The starting design is a nanobody that sits across helices and strands of YoeB, a putative mRNA interferase from Bacteroidota. Both chains are numbered sequentially, without an antibody numbering scheme.

Target, possibly one domain of the protein: MTYNIFVSPIAENDIIRHKKDGQVKIVKKIDQLFSDIENNPFKGIGKPEQLNWYKLSRDSLEMWSRRIDKKHRLIYEVNRESGMVKILSAYGHYDDK

Starting nanobody: QVQLVESGGGLVQAGGSLRLSCAASGRNFVIYSMGWFRQAQGKEREFVATIKRFTDDKYYTNSVKGRFTISRDDATNTVYLQMNSLKPEDTAIYYCAASFRSSPESQYGPRGYKYWGQGTQVTVSS

Modelled complex:
């Protein structure tokens, strides 16, 4: 099943920021992550991880992350019922312990 | 969702130049791969050029390589096709298209593009 990607205004600005900053490896990784998420939002590159503690109030919505690099994560929301993915942010991350 | 409007078509003599513009409105311009297609009278719509989302890698059909240049400006949500050394065979309606998928197989065919402009006529006289 192929998922449709939608990008929040915050994530759009994050991606534009990476492009303007000349972050060639980051924008290539984001492209790879988008393609992988379209195919399967739950498995693939970038160490996909469900963020249960950010779960929205709706039963069909799941929050996930994938690693862009050491500093940045791609945070996205998956709706299994509609087959839609919303990219919430593409800049920064929480520290790993 | 994105809306696309082409401009810059017209009549030009062989050997001349035209610059097509495609204004995109709506959200998320940066995440779309953008393409130009053309359709001559009585023929199927064919791939001309594409510029890939994020990386801005550019691809051209062989018959326009070296003569046409695709570019994009994320600040103005605009895609351009600079057409130099025009030939009568370039006469067609030119369409701007946007794809939200990055599959290489879909970049060269019209089925890989979800959003389309209305087209702009380019006529190259001998």
């Amino acid at each position: 099943m192929t998922y449709n990607i939608f990008v929040s205004p915050i994530a759009e600005n994050d991606i534009i920021r990476h492009k303007k900053d000349g972050q060639v490896k980051i924008v290539k990784k984001i492209d790879q992550l988008f393609s992988d998420i379209e195919n399967n939002p739950f498995k693939g590159i970038g160490k996909p991880e469900q963020l249960n503690w950010y779960k929205l109030s709706r039963d069909s919505l799941e929050m996930w992350s994938r690693r862009i690099d050491k500093k940045h994560r791609l945070i996205y929301e998956v709706n299994r019922e509609s087959g839609m993915v919303k990219i919430l942010s593409a800049y920064g991350h929480y520290d790993d312990k | 969702q994105v809306q696309l409007v082409e401009s810059g078509g017209g009549l030009v003599q062989a050997g001349g130049s035209l610059r097509l513009s495609c204004a995109a409105s709506g959200r998320n311009f940066v995440i779309y791969s953008m393409g130009w297609f053309r359709q001559a009278q009585g023929k199927e719509r064919e791939f001309v050029a594409t510029i890939k989302r994020f990386t801005d890698d550019k691809y051209y059909t062989n018959s326009v390589k070296g003569r046409f240049t695709i570019s994009r400006d994320d600040a103005t949500n605009t895609v351009y096709l600079q057409m130099n050394s025009l030939k009568p065979e370039d006469t067609a309606i030119y369409y701007c298209a946007a794809s939200f998928r990055s599959s290489p197989e879909s970049q060269y065919g019209p089925r890989g593009y979800k959003y389309w402009g209305q087209g702009t006529q380019v006529t190259v006289s001998s």

In CDR1, the binder's R27, N28 and I31 lie along target strand residues F6 and V7, while V30 meets the target's E12. CDR2 faces the helices, where the binder's F54 nestles among hydrophobic side chains and its K52, R53 and D56 form salt bridges. The binder's framework residues D74 and R72 are both near the target's K19, and S102 in CDR3 hydrogen-bonds to the target's S35.

All structures and binding effects described here are computed, and none has been tested by experiment. Each mutant carries a substitution in the binder and is compared with the working design, the best one up to that point.

What does F54→Y do in CDR2, where the phenylalanine rests against the target's I15, I30, D31 and F34? Predicted affinity decreases. The mutant cannot be placed reliably, but the added hydroxyl probably suits this largely hydrophobic patch poorly.

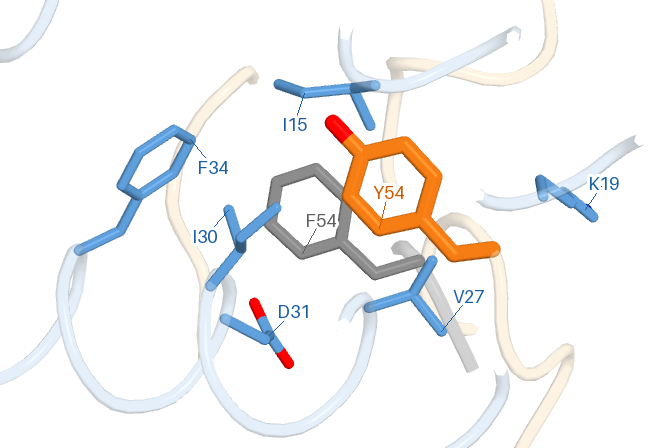
F54→Y, with the old side chain gray, the new one orange, and target residues I15, K19, V27, I30, D31 and F34 blue. The close-ups each come from a single predicted structure, whose polar contacts are dashed; the discussion ignores those that don't recur across predictions.

How does S106→R fare at a CDR3 position with no lasting hold on the target? Predicted affinity stays about the same. The arginine finds no regular partner either, so the working design keeps its serine.

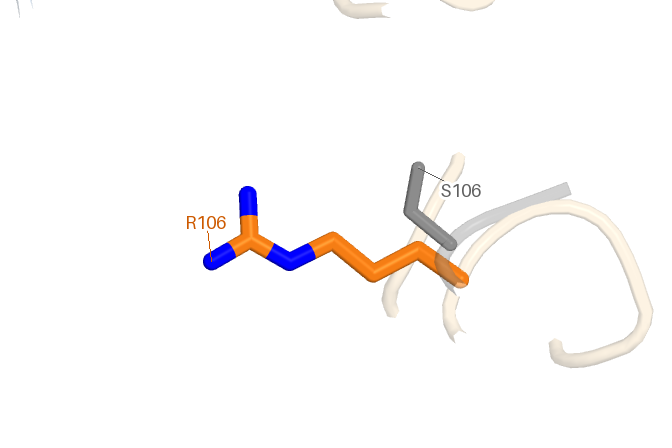
S106→R, with no target residue near enough to draw.

Does D57→Q matter, given that this CDR2 aspartate makes no consistent target contact? The calculation is essentially indifferent. Glutamine also stays clear of the target, suggesting that the charge here counts for little, and D57 remains.

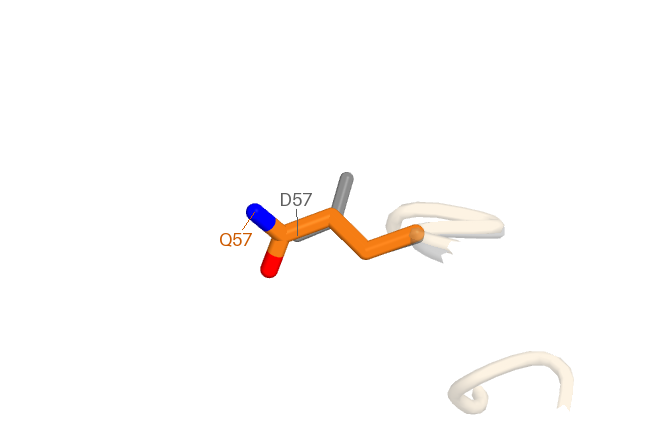
D57→Q, with no target residue within drawing range.

What happens with I31→L in CDR1, where the isoleucine leans on the target's V7? Predicted binding hardly changes. Leucine keeps V7 and also reaches the target's F34, but the two similarly sized aliphatic side chains seem to do the same job. Isoleucine stays.

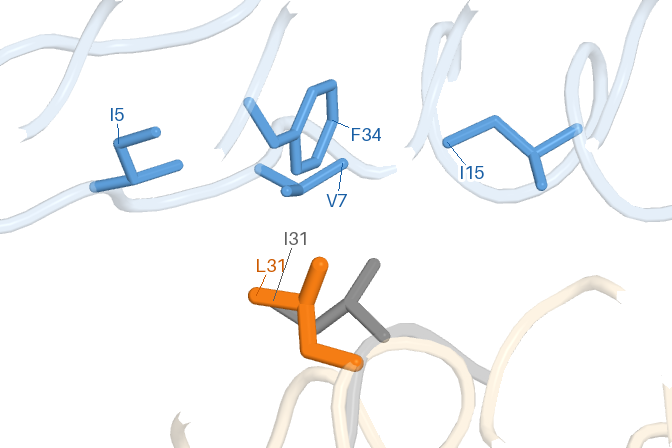
I31→L beside target residues I5, V7, I15 and F34.

And N28→K, replacing a CDR1 asparagine that touches the target's V7 and hydrogen-bonds to its backbone? The calculation has no real preference. The lysine lies against the target's E12 and I16, while the binder's R27 takes over the bond to V7. These gains may offset the loss, and the substitution is not adopted.

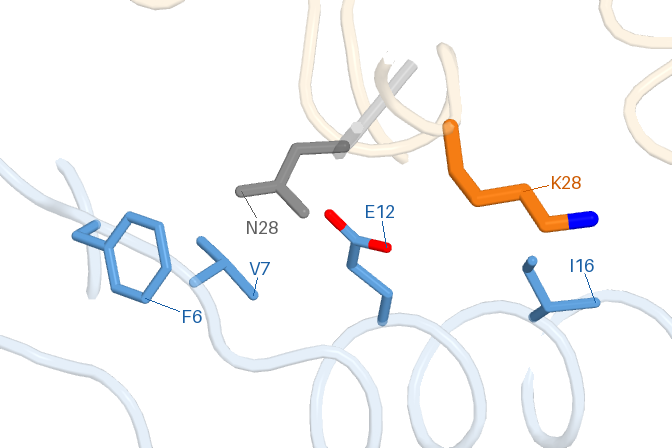
N28→K with target residues F6, V7, E12 and I16.

What follows from D56→Y, at the CDR2 aspartate that forms a salt bridge with the target's K19? The substitution is predicted to diminish binding. No dependable pose emerges, though losing the negative charge opposite the lysine is a plausible cause.

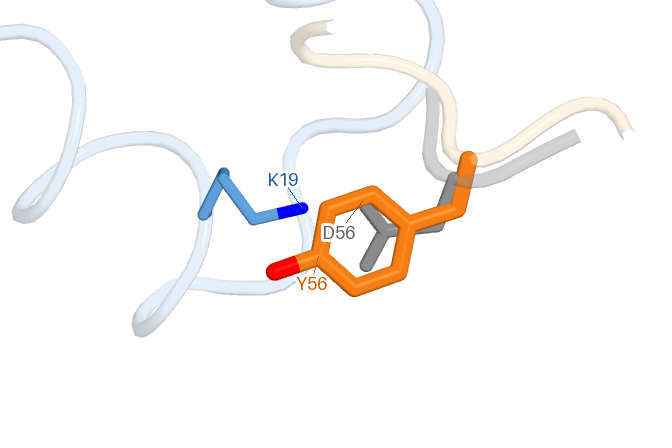
D56→Y next to the target's K19.

How does F54→I compare with the ring that contacts the target's I15, I30, D31 and F34? Predicted affinity increases greatly, and this mutant becomes the working design. Isoleucine retains I30, D31 and F34 and trades I15 for V27, while the binder's neighboring T55 gains contact with the target's V27 and D31. A compact, branched hydrophobic side chain probably lets the loop settle against the helix better than either aromatic ring does.

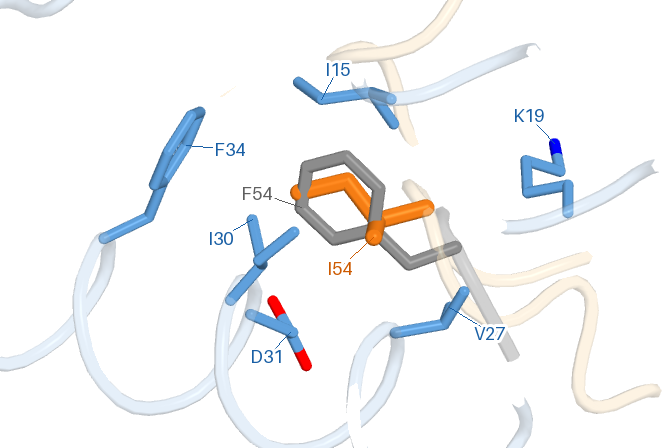
F54→I among target residues I15, K19, V27, I30, D31 and F34.

What about I54→R, where the isoleucine now sits against the target's V27, I30, D31 and F34? It is strongly disfavored by the calculation, which yields no trustworthy pose. Although D31 could in principle pair with arginine, a long, charged side chain is likely a poor match for the nonpolar residues around it.

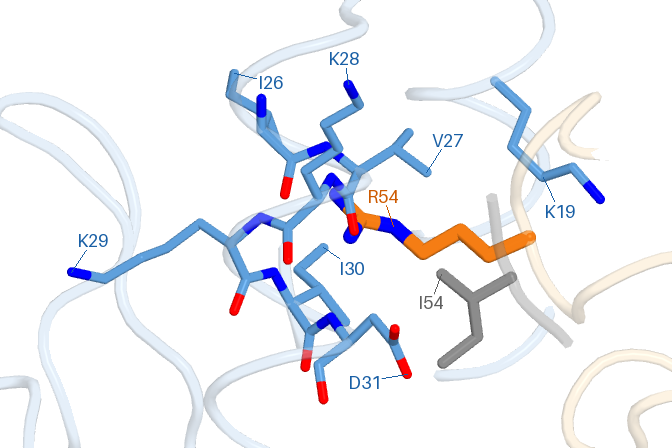
I54→R laid onto the earlier design's pose, with target residues K19, I26, V27, K28, K29, I30 and D31.

What is the effect of N28→D, when the asparagine touches the target's F6 and V7 and bonds to the V7 backbone? Predicted affinity decreases. Aspartate still touches V7, but it loses the hydrogen bond and brings a negative charge close to the target's E12. Repulsion may explain why it fares worse than asparagine when lysine did not.

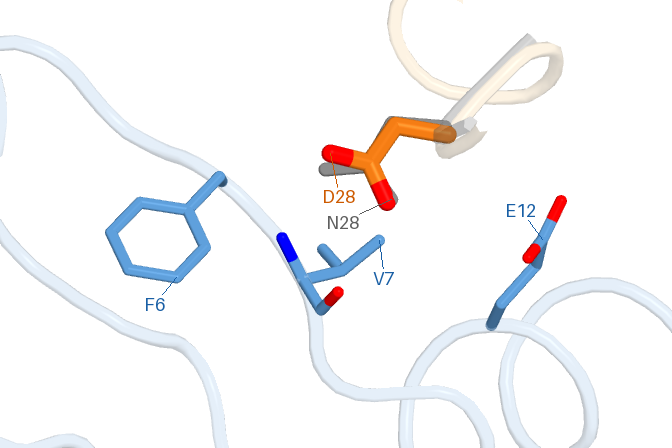
N28→D with target residues F6, V7 and E12.

How does the interface respond to T55→E, at the CDR2 threonine lying against the target's V27, K28 and D31? Predicted binding falls sharply, and the mutant's position is uncertain. Glutamate might have paired with K28, but it probably gives up the threonine's close fit and puts a like charge beside D31.

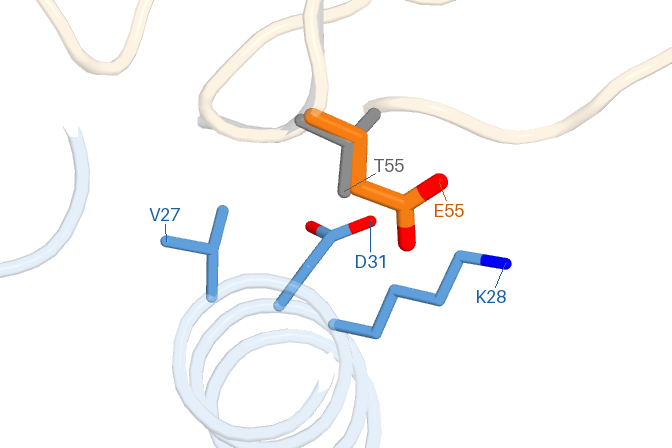
T55→E facing target residues V27, K28 and D31.

What comes of F29→K, given that this CDR1 phenylalanine only grazes the target's E12? The calculation disfavors it heavily and settles on no reliable pose. So slight a contact cannot explain the loss. In nanobodies this phenylalanine often tucks into the fold and supports CDR1, a role that lysine would fill badly.

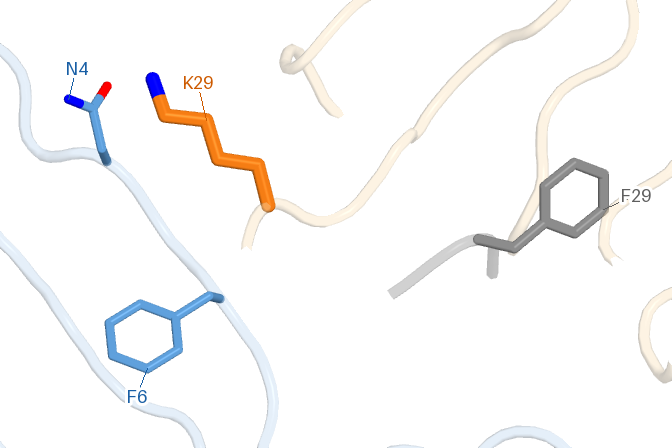
F29→K laid onto the earlier design's pose, with target residues N4 and F6.

Does S103→R make a difference at a CDR3 serine that has no persistent target contact? It is predicted to boost binding, and it joins F54→I in the working design. The arginine has no stable partner on the target either, so the contacts leave the gain unexplained.

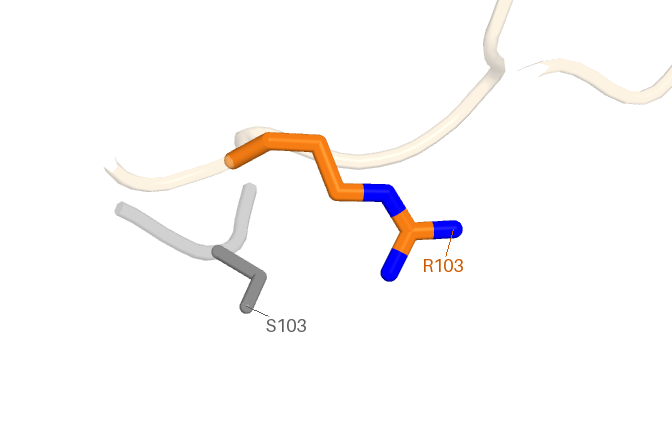
S103→R, with no target residue close enough to show.

What does K52→R bring to the CDR2 salt bridge with the target's D31? Predicted affinity is about level. Arginine preserves the bridge, and contacts appear between the binder's I54 and the target's I15, and between the binder's S102 and the target's S35. Either positive side chain seems to serve, and lysine is retained.

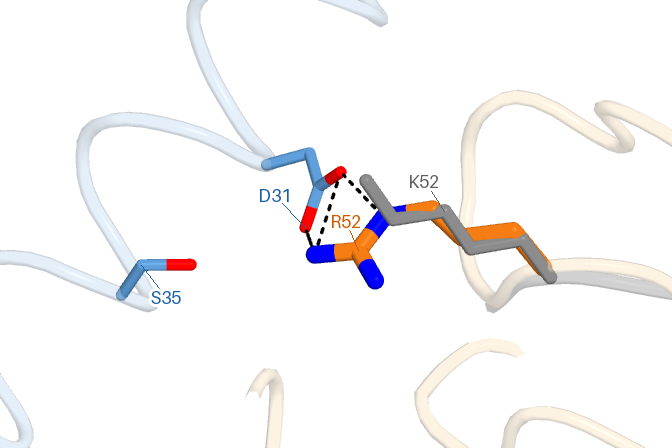
K52→R with target residues D31 and S35.

What happens with R101→S in CDR3, where the arginine hydrogen-bonds to the target's N4 and to the backbone of Y3? Predicted affinity drops steeply. Serine makes no lasting contact, and a bond gained between the binder's S102 and the target's S35 does not compensate. The arginine's length and hydrogen-bond donors are probably needed to reach the start of the target's strand.

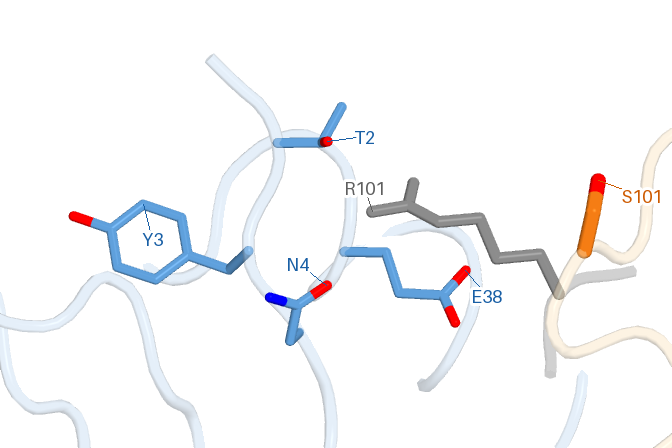
R101→S with target residues T2, Y3, N4 and E38.

How does F29→S fare in place of the ring that brushes the target's E12? It is predicted to diminish binding greatly. The pose shifts, leaving serine just skimming the target's F6. The binder's N28 loses its hold on V7, its V30 moves from I15 to F6, and its Y32 meets the target's I5 and F34. Together with the lysine mutant, this suggests that F29 keeps CDR1 in shape.

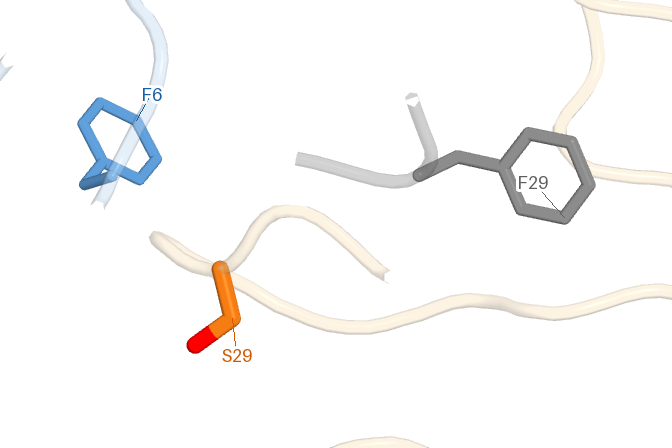
F29→S near the target's F6, with the old binder laid onto the new pose.

And T55→S, which removes a methyl group from the threonine now touching the target's K28 and D31? The calculation strongly disfavors it. Serine makes only glancing contact with the target's V27, K28 and D31. The binder's N28, I31 and R53 also lose contacts with V7, F34 and S35, respectively, although its D57 gains a salt bridge to the target's K28 and its S102 a bond to S35. As with glutamate, the likely cost is the snug fit of threonine's branched side chain.

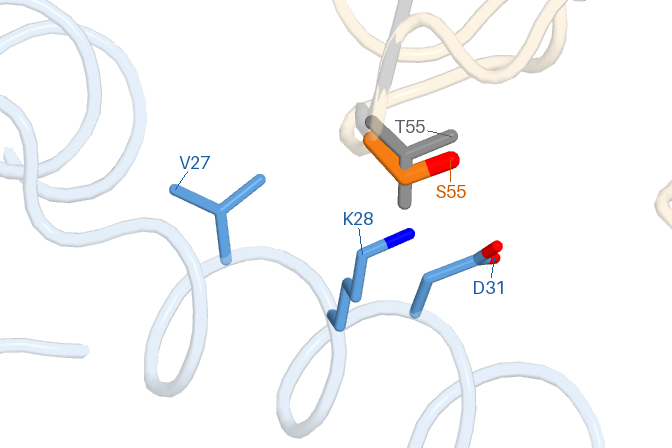
T55→S facing target residues V27, K28 and D31.

What does D56→S do at the salt bridge with the target's K19? Predicted affinity decreases. Serine hydrogen-bonds to K19, as does the backbone of the binder's I54, but these neutral bonds apparently cannot replace a charge pair. The tyrosine mutant fits the same reading.

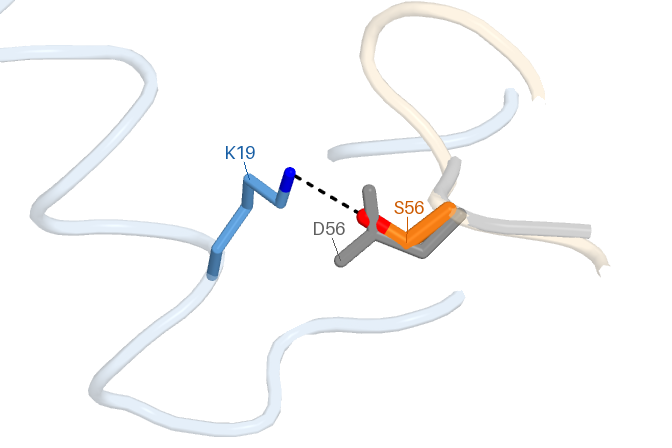
D56→S next to the target's K19.

What results from I31→F, where the isoleucine now contacts the target's V7 and F34? Predicted binding weakens greatly. The ring keeps both contacts and adds the target's E12 and I15, but its neighbors rearrange. The binder's N28, V30 and I54 lose their packing against V7, I15 and V27, respectively, and form new contacts with E12 or K19. Since leucine was tolerated, the ring is probably too bulky, despite touching more of the target.

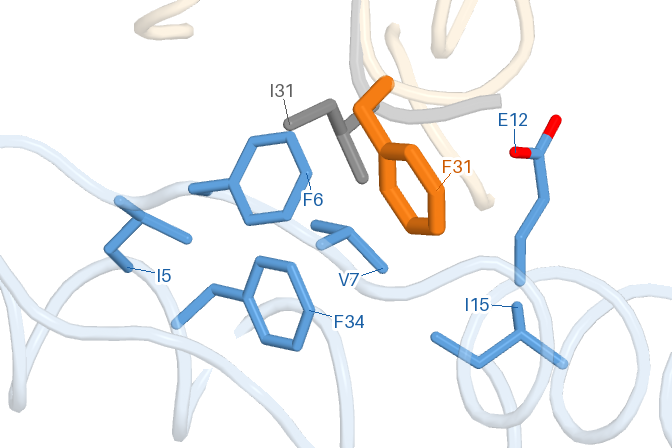
I31→F among target residues I5, F6, V7, E12, I15 and F34.

The best design overall is F54→I + S103→R. It is strongly favored over the start by the calculation, and its interface is predicted with moderate confidence.

Final nanobody: QVQLVESGGGLVQAGGSLRLSCAASGRNFVIYSMGWFRQAQGKEREFVATIKRITDDKYYTNSVKGRFTISRDDATNTVYLQMNSLKPEDTAIYYCAASFRSRPESQYGPRGYKYWGQGTQVTVSS

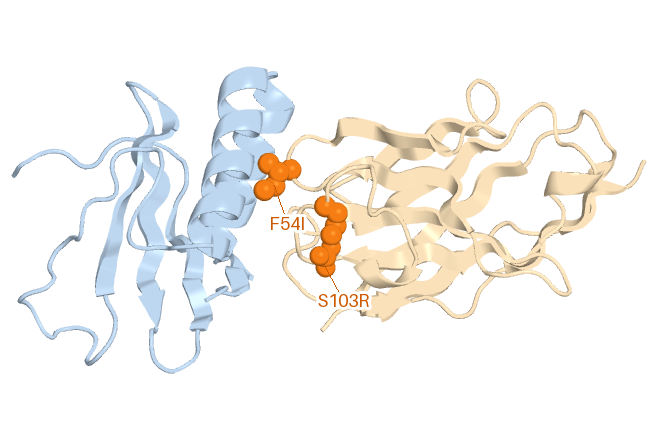
The final complex, with the target pale blue, the binder pale orange and the side chains that differ from the start as orange spheres.

For this target, the predictions favor hydrophobic side chains of modest size at the center of the interface. Binder position 54 does best with isoleucine against the target's V27, I30, D31 and F34, with threonine beside it at 55. Position 31 accepts isoleucine or leucine against the target's V7 and F34.

Around that center, they favor matched polar partners: lysine or arginine at binder position 52 for the target's D31, aspartate at 56 for K19, and arginine at 101 for Y3 and N4. Asparagine at 28 bonds to the target's V7 backbone, though lysine does about as well. The binder's R53 and D74 add salt bridges but were never varied. Phenylalanine at 29 and arginine at 103 are also preferred, despite little or no target contact.

The predictions argue against aromatic rings at binder positions 31 and 54, arginine at 54, and negative charge at 28 or 55, near the target's E12 and D31. They also disfavor trimming the binder's F29, T55, D56 or R101 to serine, even when new contacts appear elsewhere.